# Designing a nanobody against a DUF7674 protein

The target is a DUF7674 domain-containing protein from Cytophagales, possibly just one domain of it. Its site is a mostly helical surface with both hydrophobic and acidic side chains. The binder is a 117-residue nanobody.

Target sequence: MNFIIVKPQLSKEELIELIIKEFPPTKEDILDEIYEGLIHLQVGVLADYTNQCIQKSRFDEVSRIFQFFDAVIDKVDSETDNAFYVSFLEHIDMDDGSNKQNEAIKLLPKKYLEAYKGLRNFS

Starting binder: EVQLVESGGGLVQTGGSLRLSCTASGSITSFYFMGWYRQVPGTQYELVAGILSDGSAIYEDSVKGRFTISRDNAKNTLYLQMNSLKPEDTGMYYCAGKRRGQPKLSWGQGTQVTVSS

The two are predicted to dock like this:
Amino acid sequence: MNFIIVKPQLSKEELIELIIKEFPPTKEDILDEIYEGLIHLQVGVLADYTNQCIQKSRFDEVSRIFQFFDAVIDKVDSETDNAFYVSFLEHIDMDDGSNKQNEAIKLLPKKYLEAYKGLRNFS
Amino acid sequence: EVQLVESGGGLVQTGGSLRLSCTASGSITSFYFMGWYRQVPGTQYELVAGILSDGSAIYEDSVKGRFTISRDNAKNTLYLQMNSLKPEDTGMYYCAGKRRGQPKLSWGQGTQVTVSS
Repeated sequence: MNFIIVKPQLSKEELIELIIKEFPPTKEDILDEIYEGLIHLQVGVLADYTNQCIQKSRFDEVSRIFQFFDAVIDKVDSETDNAFYVSFLEHIDMDDGSNKQNEAIKLLPKKYLEAYKGLRNFS
Repeated sequence: EVQLVESGGGLVQTGGSLRLSCTASGSITSFYFMGWYRQVPGTQYELVAGILSDGSAIYEDSVKGRFTISRDNAKNTLYLQMNSLKPEDTGMYYCAGKRRGQPKLSWGQGTQVTVSS
């Protein structure tokens, strides 16, 4: 049996640099030395930022965040992929029926909706 | 507010064992990450071990195979079993936890671990 090894195109370090470049308000929290080596906590900062943007009706920024997620998710390693689902996507509040959250979920690419709903049901 | 209180530190000989406990004043299931950090005065804080809500654990390389992190949700307690202790494990050990939507970790006050030659 031949093993197929799939290499990620982005290392964890490269991903973190890209998040900081694209979303500068996350920089201080993501680079906290306490979070070093803890990709789930680092990716969770992006979820916190997304929730803040939703509450402030900054939907252009929410759209940019979801397009960033869509652009990188197939390029990261398996641990980081898991973090994007259980510490980013699952942590975004888009299901309480409010106008702001209803607007936000429309911006999530449709291919992630089933996963999002599944994650929120188990939370 | 959930408060975290550590216990179980002390003085032990090289090769000995200690079990640290961290008891929460409320439910620890509200933390999606909990961990133990240590600090020797004049150095940076170092993650020793972490545990996610799904039970998966992360260990610093120098403690792998010697330390085991666990949590008991019914007792609202996080544990660190420390075996085969070395003098370089000496330090102040802190329990910490991260909740969704909270910008910073919640921290305990620390418990001293001293490993003598």

Numbering runs sequentially along each chain and follows no antibody scheme. All structures and binding changes here are computational predictions, not observations.

Initially, the binder's framework residues Tyr37, Tyr45 and Trp107 gather around target Ile34. Its CDR1 loop covers target Leu38, Leu41 and His91, CDR2 meets target His40, and CDR3 forms salt bridges with target Asp48 and Glu90. Each mutant is made from the baseline, the best binder so far, and compared with it.

## Mutant 1

Problem: Should I expect R100K to leave binding intact, or change it?

Solution: Leave it about intact, by prediction, so the baseline stays. In CDR3, Arg100 rests against target His91 and pairs with Glu90. Lysine keeps the histidine contact but pairs with target Asp93, near the like charge of Arg120. The exchange of salt bridges appears roughly even.

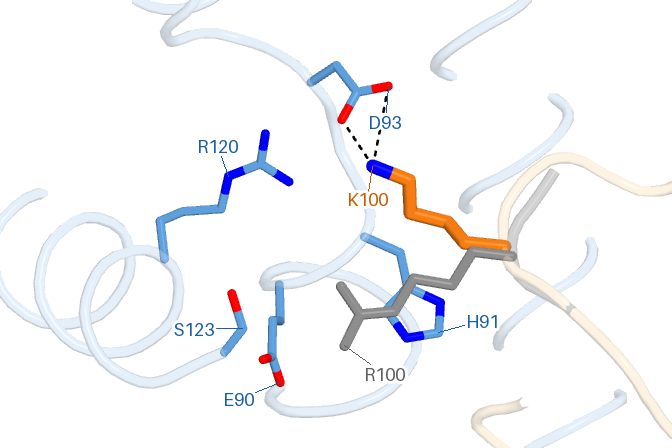
R100K, with the old side chain gray, the new one orange, and target Glu90, His91, Asp93 and Arg120 blue. Throughout, dashed lines are the polar contacts of just the one model drawn; the text follows the consensus of the predictions, so the two can differ.

## Mutant 2

Problem: What is the expected binding outcome of Y32E with Q102G?

Solution: Probably greatly diminished binding, so neither edit is kept. Binder Tyr32 lies against target Leu41 and His91, while binder Gln102 only grazes target Asp48. The mutant has no reliable pose. Placing a charge beside leucine may be costly, and glycine may loosen CDR3.

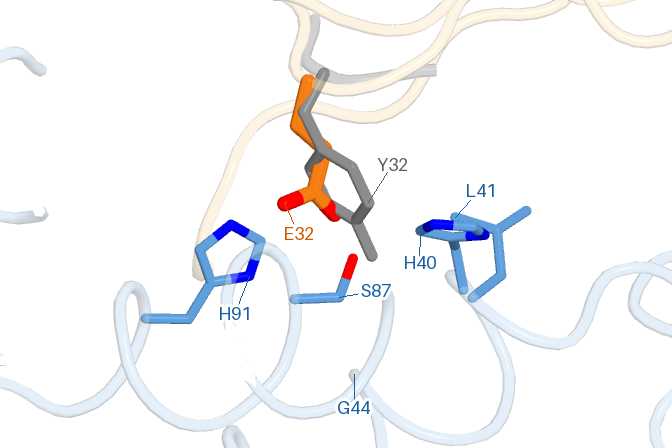
Y32E beside target His40, Leu41 and His91.

## Mutant 3

Problem: What do R100M and Q102L do to affinity?

Solution: They sharply reduce predicted affinity and are dropped. Methionine cannot reproduce the salt bridge from binder Arg100 to target Glu90, and leucine removes a polar group near target Asp48. Lost charge is a plausible cause, but the mutant cannot be placed confidently and neither edit is isolated.

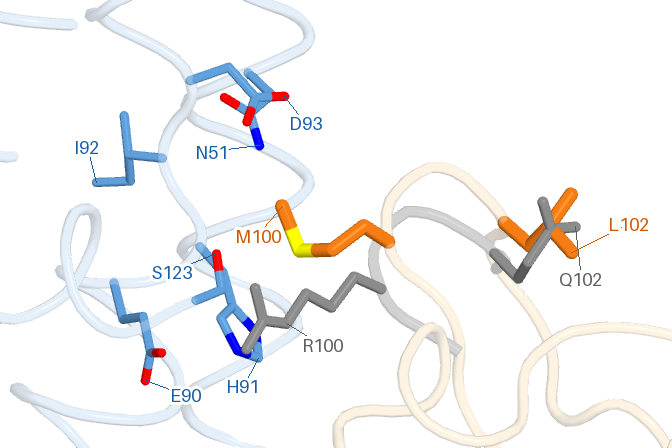
R100M and Q102L with target Asn51, Glu90, His91 and Asp93.

## Mutant 4

Problem: Which direction does binding move with F33V and K104N?

Solution: Steeply downward in the prediction, and the baseline stands. Binder Phe33 covers target Leu38 and Leu41, whereas binder Lys104 merely brushes target Asp29 and Tyr35. Valine may be too short to span the leucines, although no dependable pose confirms this and the lysine's loss could contribute.

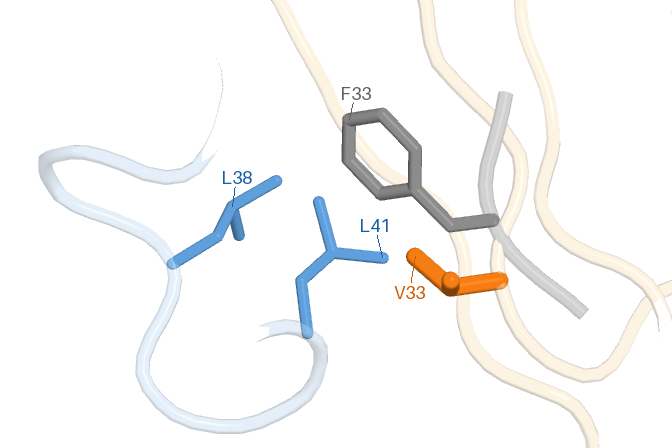
F33V facing target Leu38 and Leu41.

## Mutant 5

Problem: Does binding get worse or better with Q102Y?

Solution: Worse, the model predicts, so the edit is discarded. Binder Gln102 hardly reaches target Asp48, and the mutant's placement is uncertain, so contacts do not explain the decline. A large aromatic ring might disturb the shape of CDR3.

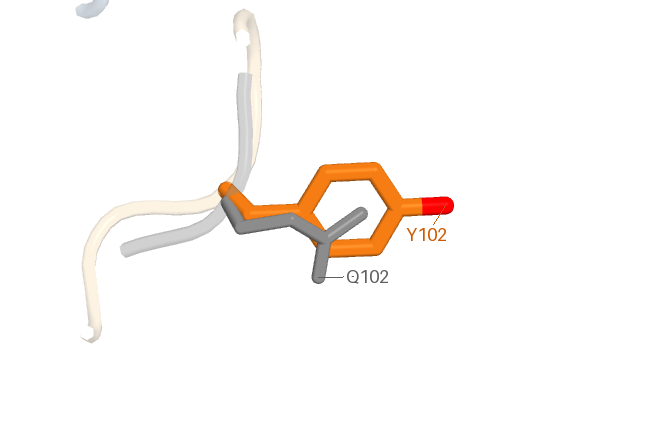
Q102Y, with no target residue near enough to be drawn.

## Mutant 6

Problem: Are Y32A and G101R worth making together?

Solution: Probably not; binding is predicted to fall, and the baseline holds. Alanine removes the binder ring lying against target Leu41 and His91. Arginine adds bulk where binder Gly101 skims target Asp48. Although its charge looks complementary, there is no trustworthy pose to show a salt bridge.

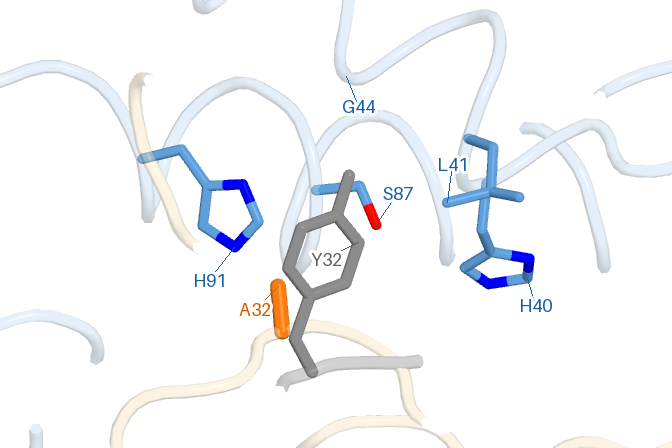
Y32A near target His40, Leu41 and His91.

## Mutant 7

Problem: Should I expect Y32L with K98N to preserve binding, or change it?

Solution: Change it for the worse, as modelled, so both are set aside. Binder Lys98 leans on target Leu41 and pairs with Asp48, and the shorter, neutral asparagine cannot form that bridge. Binder Leu32 remains hydrophobic but lacks tyrosine's flat face for target His91. Either loss could matter, and the new contacts are unresolved.

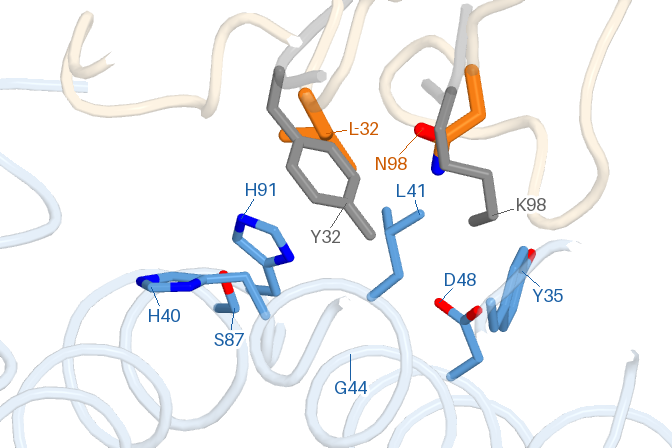
Y32L and K98N overlaid on the earlier design's pose, with target Leu41, Asp48 and His91.

## Mutant 8

Problem: What binding outcome is expected from Y32E with I58F?

Solution: Much weaker predicted binding, and neither edit survives. Glutamate again replaces the binder's ring at target Leu41 and His91, while phenylalanine enlarges a CDR2 residue that just reaches target Leu38. No convincing pose emerges. The parallel with mutant 2 casts suspicion on Y32E without isolating it.

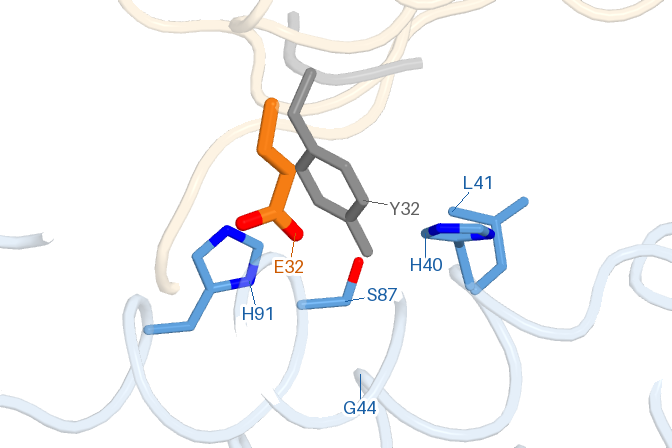
Y32E among target Leu41, Gly44, Ser87 and His91.

## Mutant 9

Problem: What happens to affinity with Y32T and K104M?

Solution: Computed affinity drops heavily, leaving the baseline in place. Threonine keeps a hydroxyl but probably cannot fill the space of binder Tyr32 against target Leu41 and His91. Methionine removes a binder charge at the fringe of target Asp29. Neither explanation can be checked, since the mutant's position is unclear.

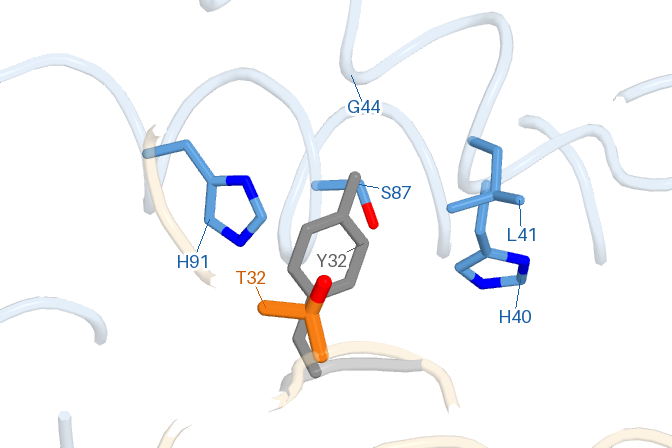
Y32T overlaid on the earlier design's pose, near target Leu41 and His91.

## Mutant 10

Problem: Which way does binding move with L52V and R100K?

Solution: Upward, by prediction, and this mutant becomes the baseline. Binder Val52 retains leucine's contact with target His40. Binder Lys100 trades target Glu90 for Asp93 and, despite nearby target Arg120, stays against His91 and hydrogen bonds to its backbone. Binder Asp54 also gains a hydrogen bond to target Asn82.

Since R100K alone is neutral, L52V appears to matter, by itself or together with the lysine. The smaller side chain may let CDR2 settle closer.

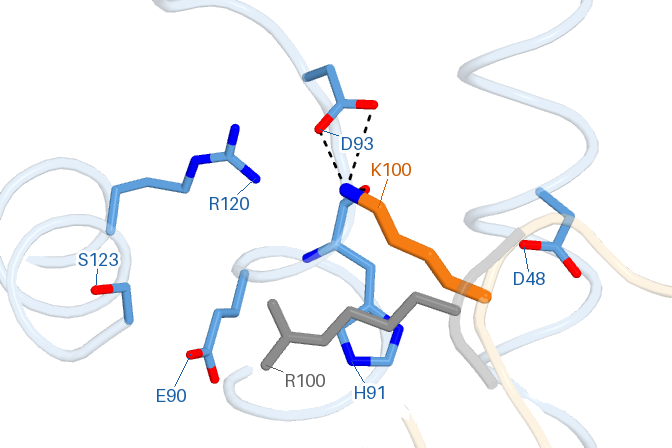
R100K with target Glu90, His91, Asp93 and Arg120.

## Mutant 11

Problem: Is binding worse or better with V52N and G101W?

Solution: Worse, according to the prediction, so neither is adopted. Binder Asn52 still meets target His40. Binder Trp101 keeps the backbone hydrogen bond that glycine now makes to target Asp48, lies against target Asn51 and Gln52, and hydrogen bonds to Asp93. The added contacts do not explain the decline; burying polar asparagine or accommodating tryptophan may cost more than they return.

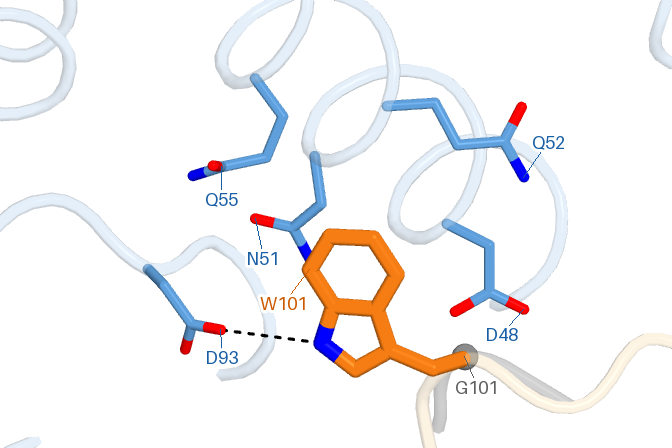
G101W beside target Asp48, Asn51, Gln52 and Asp93.

## Mutant 12

Problem: Consider I58V with Q102V. Worth it?

Solution: Probably, yes. A gain in binding is predicted, and both edits enter the baseline. Binder Ile58 lightly touches target Leu38 and Glu79, and valine grazes only the leucine. Binder Val102 gives up glutamine's faint contact with target Asp48. These contacts leave the gain unexplained, though compact, branched side chains might steady the loops.

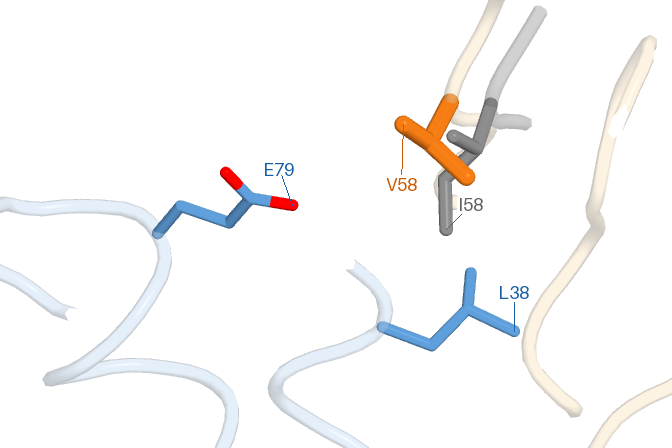
I58V near target Leu38 and Glu79.

## Mutant 13

Problem: Should I expect D54G with L105K to leave binding intact, or alter it?

Solution: Alter it, much for the worse in the model, so the baseline remains. Glycine lacks the side chain with which binder Asp54 can bond to target Asn82. Lysine brings charge to where binder Leu105 nestles against target Ile34 and Tyr35. Both seem unfavorable, but no firm pose shows the consequences.

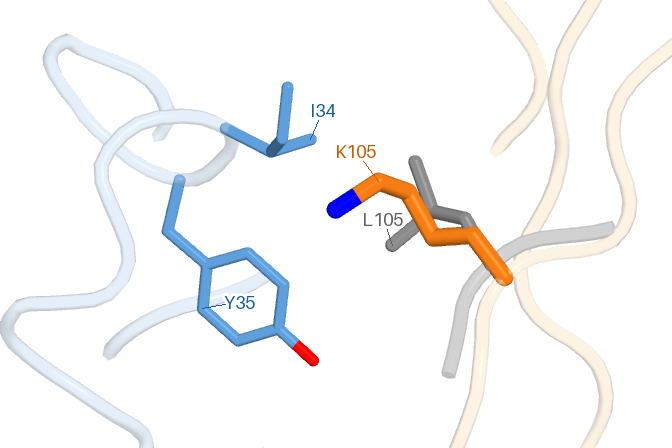
L105K overlaid on the earlier design's pose, beside target Ile34 and Tyr35.

## Mutant 14

Problem: What is the expected binding outcome of F33W?

Solution: Essentially unchanged predicted binding, so the baseline keeps Phe33. Tryptophan covers target Leu38 and Leu41 just as phenylalanine does. This hydrophobic patch seems to accept a larger aromatic side chain without rewarding it.

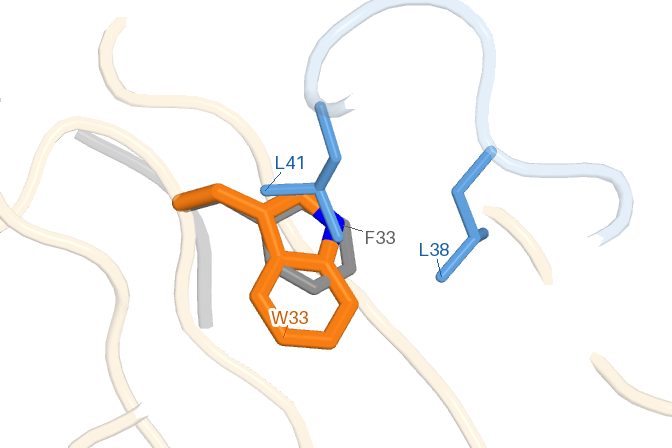
F33W against target Leu38 and Leu41.

## Mutant 15

Problem: What do Y32I and G101L do to affinity?

Solution: They reduce modelled affinity severely and are not retained. Isoleucine replaces the binder's aromatic contact with target Leu41 and His91. Leucine adds a greasy side chain where the backbone of binder Gly101 bonds to target Asp48. With no credible pose, poor shape at the former and poor polarity at the latter both remain possible.

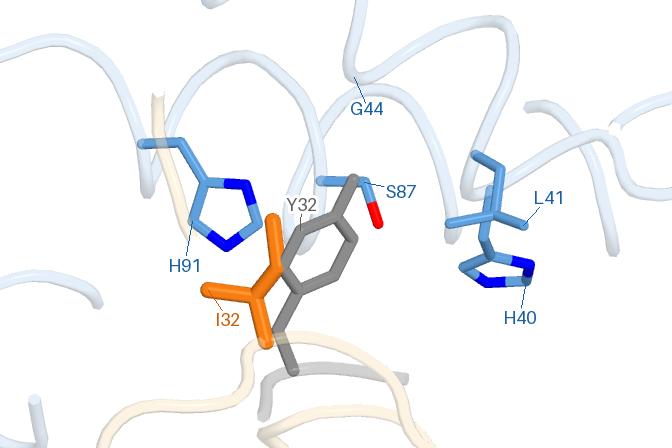
Y32I near target His40, Leu41 and His91.

## Mutant 16

Problem: In which direction do V52I and K100R move binding?

Solution: Downward, as computed, so the baseline is unchanged. Binder Ile52 still contacts target His40. Binder Arg100 stays against target His91 and near Arg120, but exchanges the Asp93 salt bridge for a hydrogen bond to the Glu90 backbone. Binder Gln44 gains contact with target Glu33, while binder Gly101 loses its bond to target Asp48. The larger side chains may shift the fit.

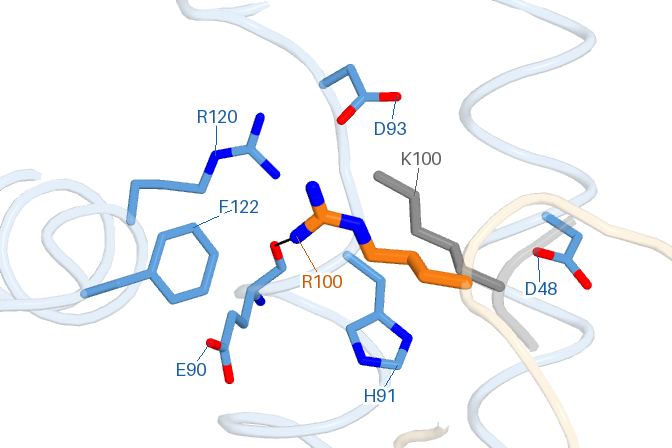
K100R with target Asp48, Glu90, His91, Asp93 and Arg120.

## Mutant 17

Problem: Does binding get worse or better with G101N?

Solution: Far better, the model predicts, making this the new baseline. Binder Asn101 preserves the backbone bond to target Asp48 and both rests against and hydrogen bonds to target Asn51. Elsewhere, binder Lys100 regains its bond to the target His91 backbone, while binder Pro103 loses its backbone bond to target Tyr35. This lone edit earns the credit, plausibly because a small amide matches its polar neighbor without crowding it.

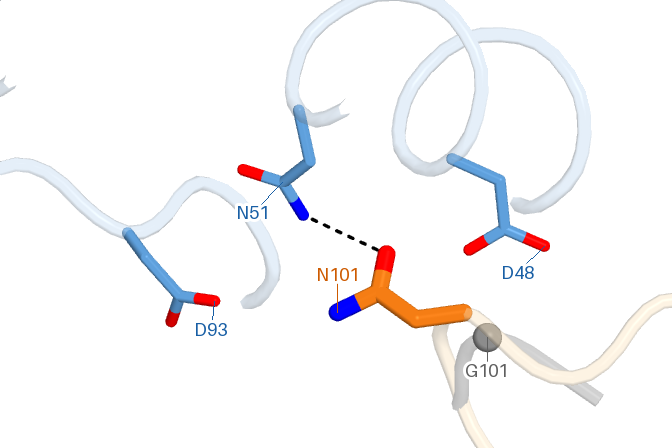
G101N beside target Asp48, Asn51 and Asp93.

## Mutant 18

Problem: Is K98G with L105M worth trying?

Solution: Probably not; binding is predicted to fall steeply, and both are dropped. Binder Gly98 loses lysine's packing against target Leu41 and its salt bridge to Asp48, and binder Lys100 loses its bond to the target His91 backbone. Binder Met105 keeps leucine's contact with target Tyr35. The contacts point toward K98G, though it is not tested alone.

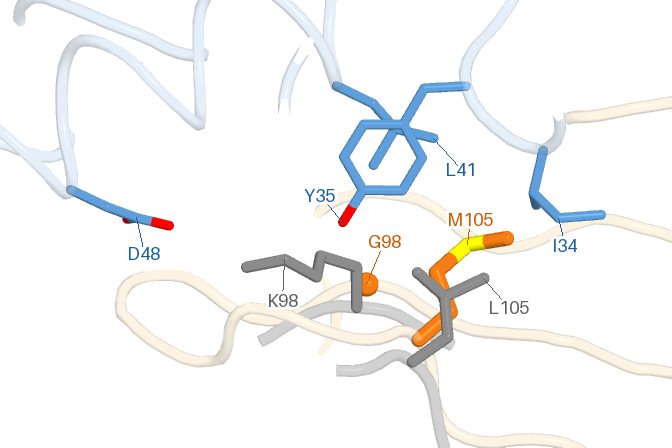
K98G and L105M with target Ile34, Tyr35, Leu41 and Asp48.

## Mutant 19

Problem: Should I expect F33W with R99Q to leave binding intact, or change it?

Solution: Leave it about intact, by prediction, so the baseline stays. Binder Trp33 again covers target Leu38 and Leu41, and neither arginine nor glutamine at binder position 99 engages the target consistently. As F33W alone is neutral, this CDR3 charge appears dispensable.

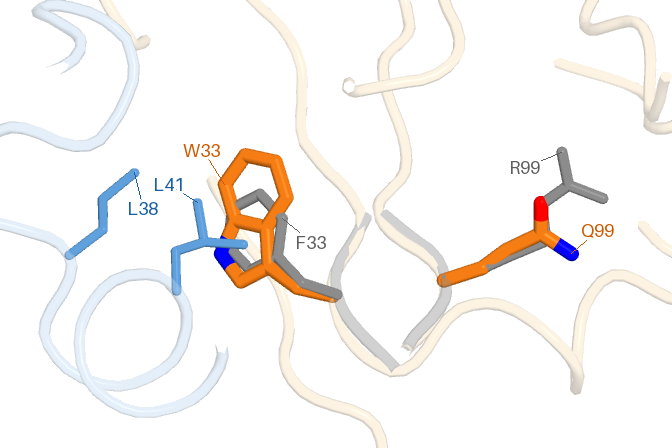
F33W and R99Q with target Leu38 and Leu41.

## What this target wants

The best design is mutant 17, which carries L52V, I58V, R100K, G101N and Q102V and is predicted to bind far better than the start.

Final binder: EVQLVESGGGLVQTGGSLRLSCTASGSITSFYFMGWYRQVPGTQYELVAGIVSDGSAVYEDSVKGRFTISRDNAKNTLYLQMNSLKPEDTGMYYCAGKRKNVPKLSWGQGTQVTVSS

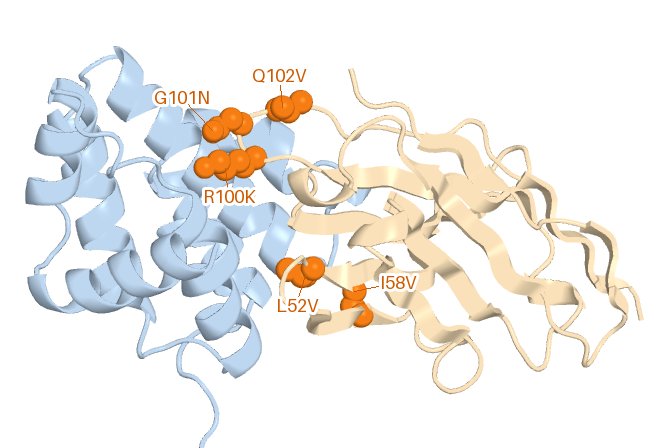
The final complex, with the target pale blue, the binder pale orange and side chains that differ from the start as orange spheres.

The predictions favor aromatic and hydrophobic cover for the target's nonpolar surface. Binder Tyr32 sits on target Leu41 and His91, and phenylalanine or tryptophan at binder position 33 spans target Leu38 and Leu41. Binder Leu105 meets target Tyr35. The unedited framework supplies Tyr37, Tyr45 and Trp107 around target Ile34, and Leu47 against target Leu38.

On the polar side, they favor well-placed partners: binder Lys98 for target Asp48, binder Lys100 for target Asp93, and binder Asp54 for target Asn82. Binder Asn101, facing target Asn51, gives the clearest single gain. Compact valines are favored at binder positions 52, 58 and 102, although each arrives in a paired edit.

The predictions discourage tyrosine at binder position 102. On the evidence of paired edits, they also discourage replacing the binder's Tyr32, shrinking Phe33, removing the positive charge at 98 or 100, and putting a charge at 105. Extra bulk brings no predicted gain unless, as with Asn101, its size and chemistry suit the surface opposite.